# A minibinder against a Methanosarcinales methylase

A tryptophan on a surface loop was the landmark of this site, lying between a hydrophobic helix and a patch of arginines and lysines. It belonged to a Methanosarcinales protein annotated as 2-methoxy-6-polyprenyl-1,4-benzoquinol methylase, mitochondrial.

Target sequence: MPDINIPKYYDNLASDYDTRLVNPQLDYMRTVEDSVLSDNLEDLHGIILDVGCGTGKQTLDLAGQGFDVIGLDISSEMIRIAKKKAEDAGLSIPFVIASADALPFKEGCMSMLISMFCAYSHIPEYDHAFREMHRVLVEEGRVIFTIVNRWNLNWWLRHTLVGNRDWVRHALKNRDFVIDGLWTYYFSRNELKRKMKGAGFQKARVGSVMIFLYPHLQRIEKDASLYLRVFGRIENMVRWIFPFNGLGYYLLAICTK

Starting 63-residue minibinder: MTEKEREERREELIDEMEDVMNQFMVLSTNFAAAGTLDREENVRILRGKLERYEKYYEELKKL

Co-folded model of the target and the binder:
């Protein structure tokens, strides 16, 4: 349905991608990702697949820690940058250009799949993509990923208060938007859980990230550290607990094959 | 249905009911703050959420 060329969209962003993503909210997101990964990386043996690896920030970090990791992205320019970074760091990392809905790997070969910054929100064939996650994982393998949340309370309230009636009307009737030229599908928490179980996962745990953080507060840069410290700790306590587990800007999923 | 399957279904139903309540909360807050849409449509949407909640609850009572 979307006429957006996803590879070209990310190719156009690639040259300044790392510099465009410097802000306190994204730094918080990275700390949550690091914490969740750390909790799930203990005694991990085997290959980690980083789907939607972009310029390779997470891929290189994991390889630098000694993990066996493969980076995958649909953008050839993102992969080119990631390869250059790996070479400059003296790291030997395989990188693959492919779509997440057609993973170029045999079944049962990955111990873990990770996908951060909502890469799977931009895949029209999402049911097939979720089955591909399951297919490539070993038995008892895990996937950890973030995805855009339809029922983000702050986003609904924000658009309502500024009088963006077109957004509200569209969001009530549809589950997808094109934002800045990028098609995005908005899952609810229970929809995501059902789809992951339907793809064959035995366990599907879904919580939230950025429950108390607001993207329109971009001007809190000077005071961000105190705000993030306080609300980040509160969020960590409640991210998996009703009602907070369904209200964040992003959903965080941990699923086991 | 085994007792394990029954317990798993109870957990799924409670989780679904909680998510429907979150959706109802988000929509109710939106409608209260803005009053921006057709009131008949708002009632229809909210009724749909409550009907889904009731459907899950009726199934839960049978388990």
């Amino acid at each position: 349905m979307p006429d957006i060329n996803i590879p070209k969209y990310y190719d156009n962003l690639a040259s300044d991608y790392d510099t465009r993503l410097v802000n306190p909210q994204l730094d918080y997101m990275r700390t949550v990702e690091d914490s969740v990964l750390s909790d799930n990386l203990e005694d991990l043996h085997g290959i980690i697949l980083d789907v939607g690896c972009g310029t390779g920030k997470q891929t290189l970090d994991l390889a630098g820690q000694g993990f066996d990791v493969i980076g995958l992205d649909i953008s050839s320019e993102m992969i080119r940058i990631a390869k250059k970074k790996a070479e400059d760091a003296g790291l030997s990392i395989p990188f693959v250009i492919a779509s997440a809905d057609a993973l170029p790997f045999k079944e049962g070969c990955m111990s873990m799949l990770i996908s951060m910054f909502c890469a799977y929100s931009h895949i029209p064939e999402y049911d097939h993509a979720f089955r591909e996650m399951h297919r490539v994982l070993v038995e008892e393998g895990r996937v950890i990923f973030t995805i855009v949340n339809r029922w983000n309370l702050n986003w609904w309230l924000r658009h309502t208060l500024v009088g963006n009636r077109d957004w509200v009307r569209h969001a009530l009737k549809n589950r997808d938007f094109v934002i800045d030229g990028l098609w995005t599908y908005y899952f609810s928490r229970n929809e995501l859980k059902r789809k992951m179980k339907g793809a064959g996962f035995q366990k599907a745990r879904v919580g939230s990230v950025m429950i108390f953080l607001y993207p329109h507060l971009q001007r809190i840069e000077k005071d961000a550290s105190l705000y993030l410290r306080v609300f980040g700790r509160i969020e960590n306590m409640v991210r998996w607990i009703f009602p907070f587990n369904g209200l964040g800007y992003y959903l965080l999923a941990i699923c086991t094959k | 249905m085994t007792e394990k399957e029954r317990e798993e279904r109870r957990e799924e139903l409670i989780d679904e009911m909680e998510d429907v309540m979150n959706q109802f909360m988000v929509l109710s807050t939106n409608f209260a703050a803005a009053g921006t849409l057709d009131r008949e449509e708002n009632v229809r949407i909210l009724r749909g959420k409550l009907e889904r909640y009731e459907k899950y609850y009726e199934e839960l009572k049978k388990l």

All structures and binding changes described here were predicted by computation, not observed in experiments.

The binder's first helix laid acidic side chains against the target's Arg189, Lys193, Arg194 and Lys197, passed its Phe242–Leu247 segment, and crossed the landmark Trp151 toward Trp156 and Thr160. Each round changed the incumbent, the best design so far, and was judged against it.

## The center of the interface and its flanks

Round 1 made p.Asn22His. The binder's asparagine had rested against the target's Phe242, Pro243 and Leu247 and hydrogen-bonded to the Pro243 backbone. The variant's predicted binding was stronger than the starting design's, and it became the incumbent. Histidine kept those contacts, reached target Gly246 and hydrogen-bonded to Asn245, while binder Glu18 gained a salt bridge to target Arg189. The ring probably fitted this niche better than the amide.

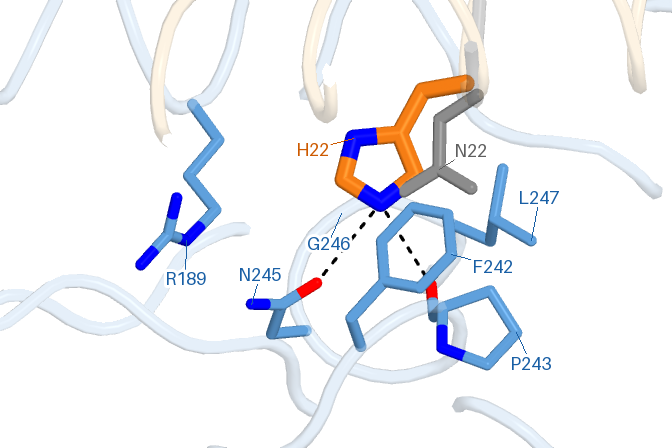
The p.Asn22His change beside target Arg189, Phe242, Pro243 and Asn245, with the old side chain gray, the new one orange and target residues blue. Dashes in these pictures mark polar contacts in a single prediction; the description keeps to bonds found in a majority of the models.

Round 2 combined p.Glu18Lys and p.Gln23Lys. The glutamate had touched target Arg189 and Phe242, and the glutamine Trp151. Introduced into the incumbent, the pair produced a large loss in predicted binding. No reliable bound arrangement emerged. Repulsion near Arg189 was plausible, but neither change could be blamed alone.

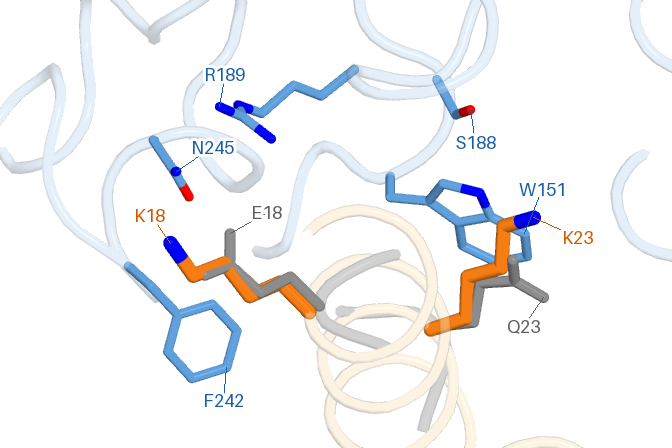
The p.Glu18Lys and p.Gln23Lys variant laid onto the earlier pose, near target Trp151, Arg189 and Phe242.

Round 3 paired p.Val26Tyr with p.Thr36Ser. The valine had nestled among target Trp151, Leu153 and Trp156, while the threonine, in the binder's loop, had met Arg165 and Val168. In modelled binding, the variant was severely impaired. The binder could not be placed with confidence. Tyrosine may have crowded the tryptophans, although its effect was not isolated.

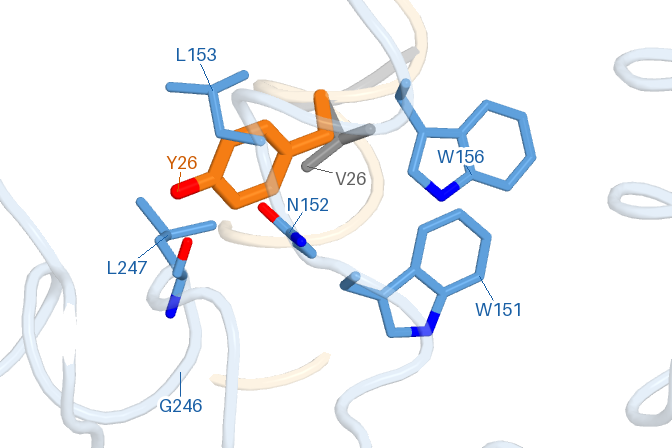
The p.Val26Tyr change laid onto the earlier pose, among target Trp151, Leu153 and Trp156.

Round 4 tried p.His22Gln, replacing the ring that lay along target Phe242, Pro243 and Asn245 through Leu247. The change left predicted affinity lower. Glutamine preserved both hydrogen bonds but lost packing against target Pro243, Asn245 and Leu247, suggesting that those bonds alone did not explain the histidine's advantage.

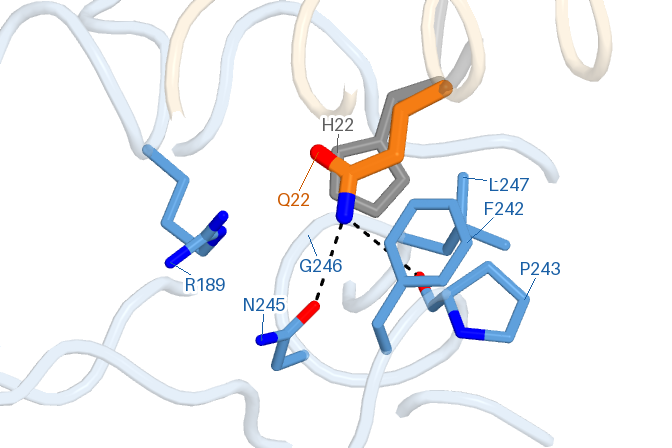
The p.His22Gln change beside target Phe242, Pro243, Asn245 and Leu247.

Round 5 made p.Arg39Glu in the binder's loop, where the arginine had no lasting contact with the target. This variant was predicted to bind more strongly than the incumbent and replaced it. Glutamate found no steady partner either, so contacts did not explain the gain. A more negative binder may have suited the basic site.

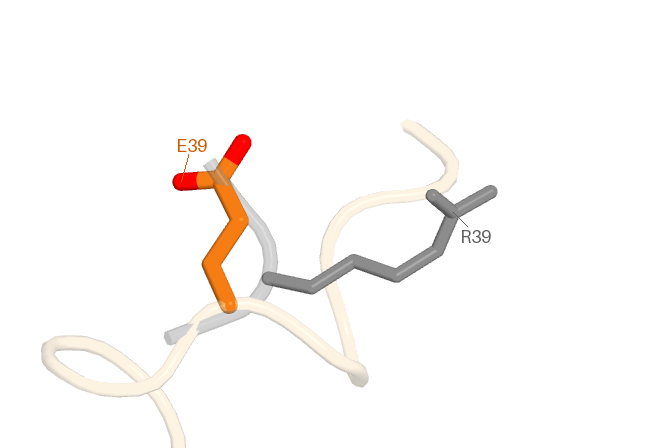
The p.Arg39Glu change, with no target residue near enough to draw.

Round 6 tested p.His22Thr, again removing the ring that hydrogen-bonded to target Pro243 and Asn245. It produced essentially no net change in computed binding, and histidine stayed. Threonine only grazed target Trp151, Phe242, Gly246 and Leu247, while binder Thr29 picked up target Leu157. These sparse contacts did not account for the tie, which suggested that histidine's hydrogen bonds were dispensable.

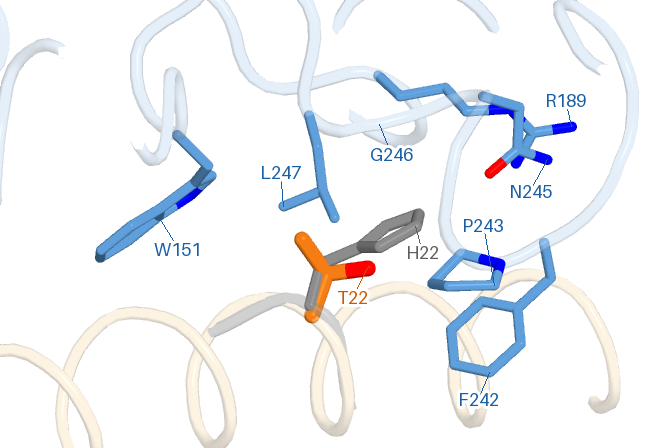
The p.His22Thr change near target Trp151, Phe242, Gly246 and Leu247.

## Along the binder's first helix

Round 7 introduced p.Ala33Arg, where the alanine had just brushed target Leu157, Thr160 and Leu161. Predicted binding was greatly impaired. Arginine leaned on target Leu161, and binder Thr29 lost target Leu153, although other contacts formed nearby. A long, charged side chain probably suited this largely nonpolar patch poorly.

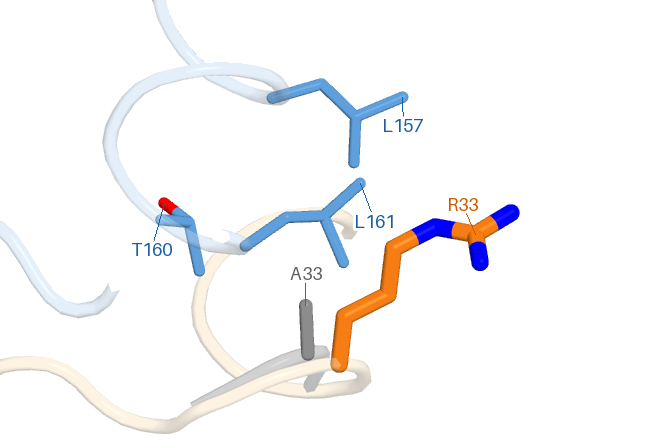
The p.Ala33Arg change beside target Leu157, Thr160 and Leu161.

Round 8 made p.Glu18Ser. The glutamate had formed a salt bridge with target Arg189, hydrogen-bonded to Asn245 and lain against Phe242. Affinity, as modelled, came out lower. Serine retained only the Phe242 contact, presumably lacking the reach and charge for the polar partners.

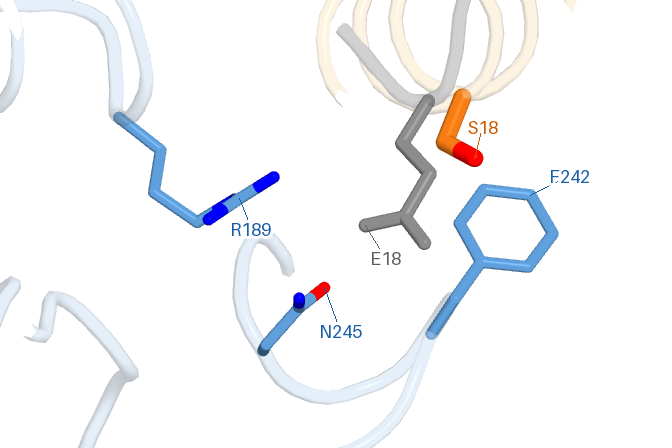
The p.Glu18Ser change with target Arg189, Phe242 and Asn245.

Round 9 tried p.Val20Ala, at a position with no persistent target contact. The variant's computed binding was stronger than the incumbent's, and the change was carried forward. Alanine also stayed clear of the target, leaving the gain unexplained by contacts. Its greater preference for helices may have steadied the binding helix.

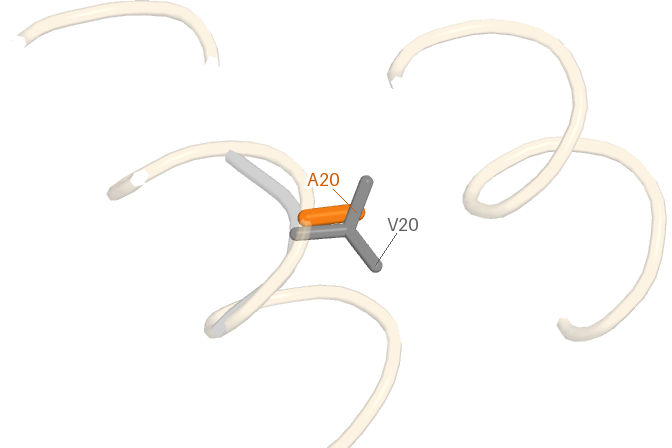
The p.Val20Ala change, with no target residue within drawing range.

Round 10 made p.Val26Ile, adding one carbon to the side chain seated among target Trp151, Leu153 and Trp156. This produced a loss in predicted binding. Isoleucine kept those partners and reached target Leu247, but binder Thr29 lost target Leu153. Even a little extra bulk may have disturbed how the helix sat.

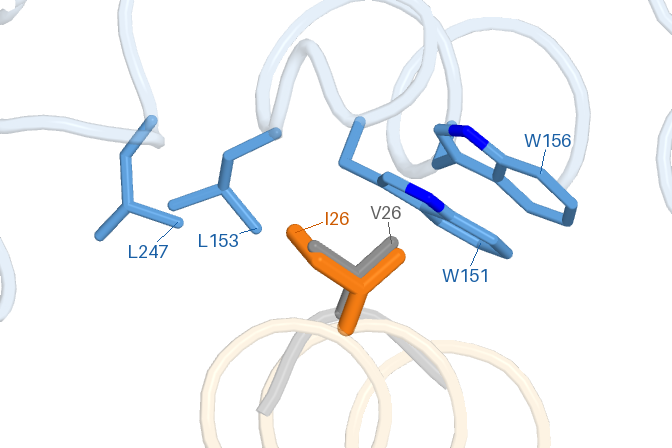
The p.Val26Ile change among target Trp151, Leu153, Trp156 and Leu247.

Round 11 joined p.Met25Trp to p.Thr29Leu. The methionine had touched target Pro243, and the threonine Leu153. In predicted binding, the variant was impaired. The larger side chains kept the same partners and found no others, so the added hydrophobic bulk apparently bought nothing. Their separate effects remained unknown.

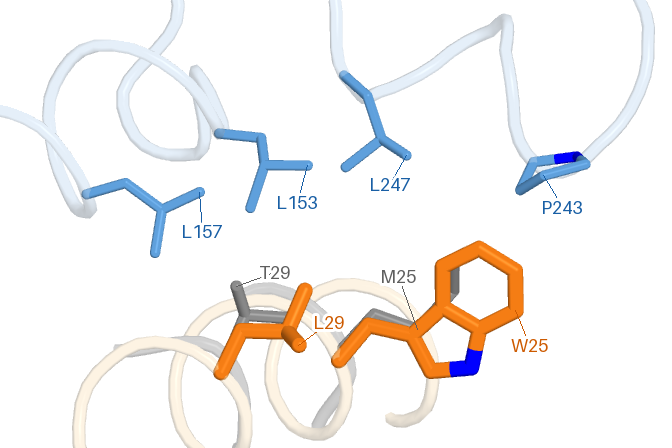
The p.Met25Trp and p.Thr29Leu changes near target Leu153, Leu157, Pro243 and Leu247.

Round 12 combined p.His22Ser and p.Met25Phe. The histidine had occupied the target's Phe242–Leu247 niche, with the methionine alongside on Pro243. Together the changes left expected affinity far lower. With no dependable model of the complex, the cost of removing one ring could not be separated from that of adding another.

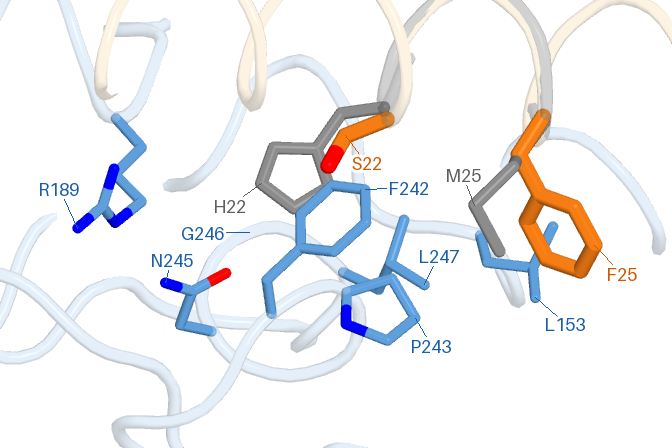
The p.His22Ser and p.Met25Phe variant laid onto the earlier pose, beside target Phe242, Pro243 and Leu247.

## The basic patch

Round 13 made p.Asp15Leu. The aspartate had formed salt bridges with target Arg189 and Lys193. The variant's predicted binding was weaker than the incumbent's. Leucine lay against target Asn190 and Lys193, while the links from binder Glu11 to target Lys193 and from binder Glu18 to target Asn245 disappeared. A greasy side chain was probably ill suited to such polar surroundings.

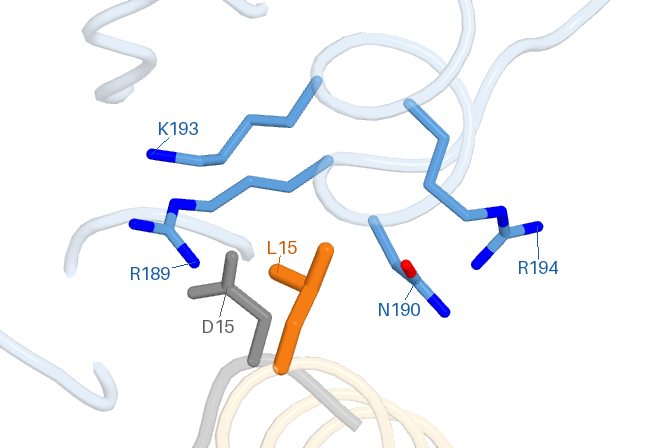
The p.Asp15Leu change with target Arg189, Asn190, Lys193 and Arg194.

Round 14 replaced the same salt-bridging aspartate through p.Asp15Ser. This produced no appreciable change in modelled binding, and the incumbent stood. Serine hydrogen-bonded to target Asn190, yet lost the same salt bridges and neighboring links as leucine. The comparison suggested that polarity mattered more here than charge.

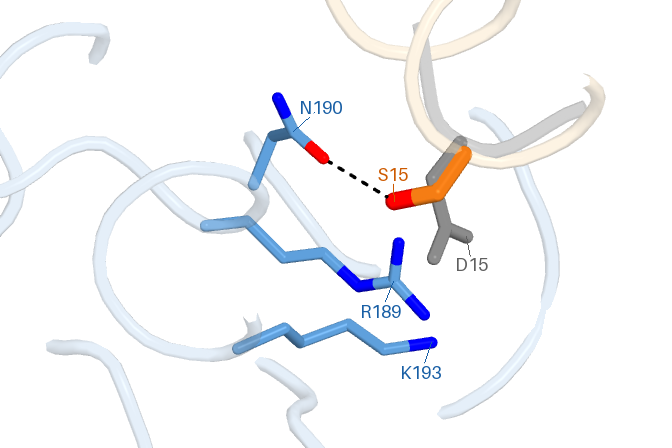
The p.Asp15Ser change with target Arg189, Asn190 and Lys193.

## The target's Pro243 and Thr160 surfaces

Round 15 paired p.Met25Trp with p.Ala34Ser. The methionine had rested on target Pro243, and the alanine had skimmed Thr160. Computed binding was severely impaired, and no trustworthy placement was found. Every variant with an aromatic residue at binder position 25 had now fared worse, but each had carried a second change.

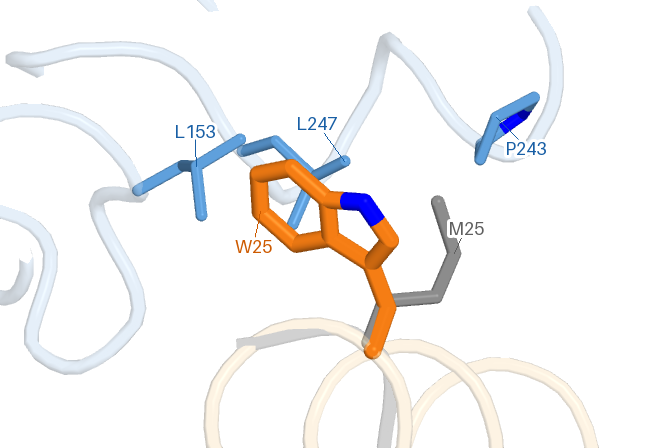
The p.Met25Trp change laid onto the earlier pose, near target Leu153, Pro243 and Leu247.

Round 16 combined p.Met25Ile and p.Asn30Ser. The methionine had contacted target Pro243, while the asparagine had hydrogen-bonded to Thr160 and the Trp156 backbone. The pair left predicted affinity higher and was kept. Isoleucine stayed on Pro243, and serine sat against target Leu157 and Thr160, hydrogen-bonding to the former's backbone and, through its own backbone, to the latter. Binder Ala33 and Ala34 settled onto target Leu161 and Thr160 respectively, and binder Glu39 gained a salt bridge to target Arg165. The shorter serine may have let the helix approach more closely, though neither change was tested alone.

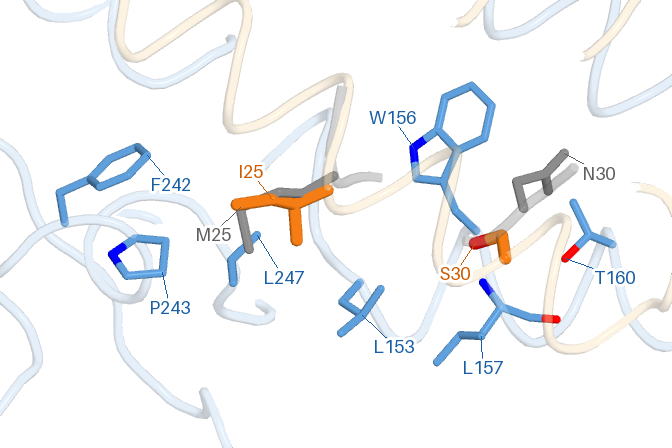
The p.Met25Ile and p.Asn30Ser changes with target Trp156, Leu157, Thr160 and Pro243.

## The whole interface

The best design came from round 16 and carried p.Val20Ala, p.Asn22His, p.Met25Ile, p.Asn30Ser and p.Arg39Glu. It was predicted to bind far better than the starting design, with a confidently modelled interface.

Final sequence: MTEKEREERREELIDEMEDAMHQFIVLSTSFAAAGTLDEEENVRILRGKLERYEKYYEELKKL

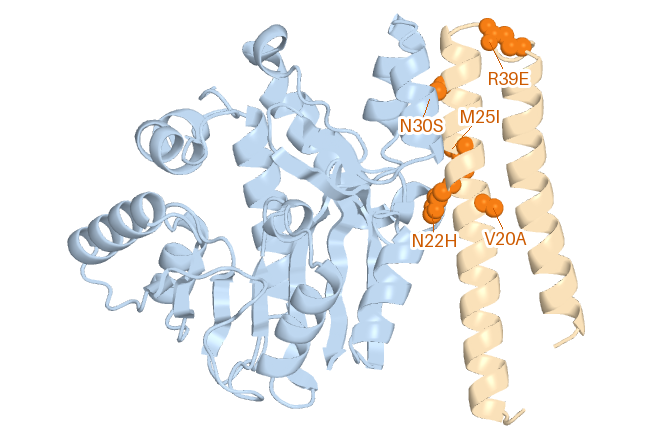
The final complex, with the target pale blue, the binder pale orange and side chains that differ from the start as orange spheres.

The predictions favored a helix with an acidic stretch facing the target's basic patch. Binder Glu11, Asp15, Glu16 and Glu18 supplied the salt bridges there. Position 18 preferred glutamate to serine, whereas position 15 accepted serine but not leucine. At binder position 22, histidine suited the target's Phe242–Leu247 niche better than either amide, although threonine did about as well.

Over the target's hydrophobic surface, the predictions favored compact binder residues: Val26 against the tryptophans, flanked by Gln23 and Leu27, then Ile25 and Ser30 as a pair, and Ala33 beside target Leu161. Binder Ala20 and Glu39 helped without needing direct contact. The predictions argued against extra bulk at position 26 and arginine at 33 and, less certainly because the changes came in pairs, against lysines at 18 and 23 and aromatic rings at 25.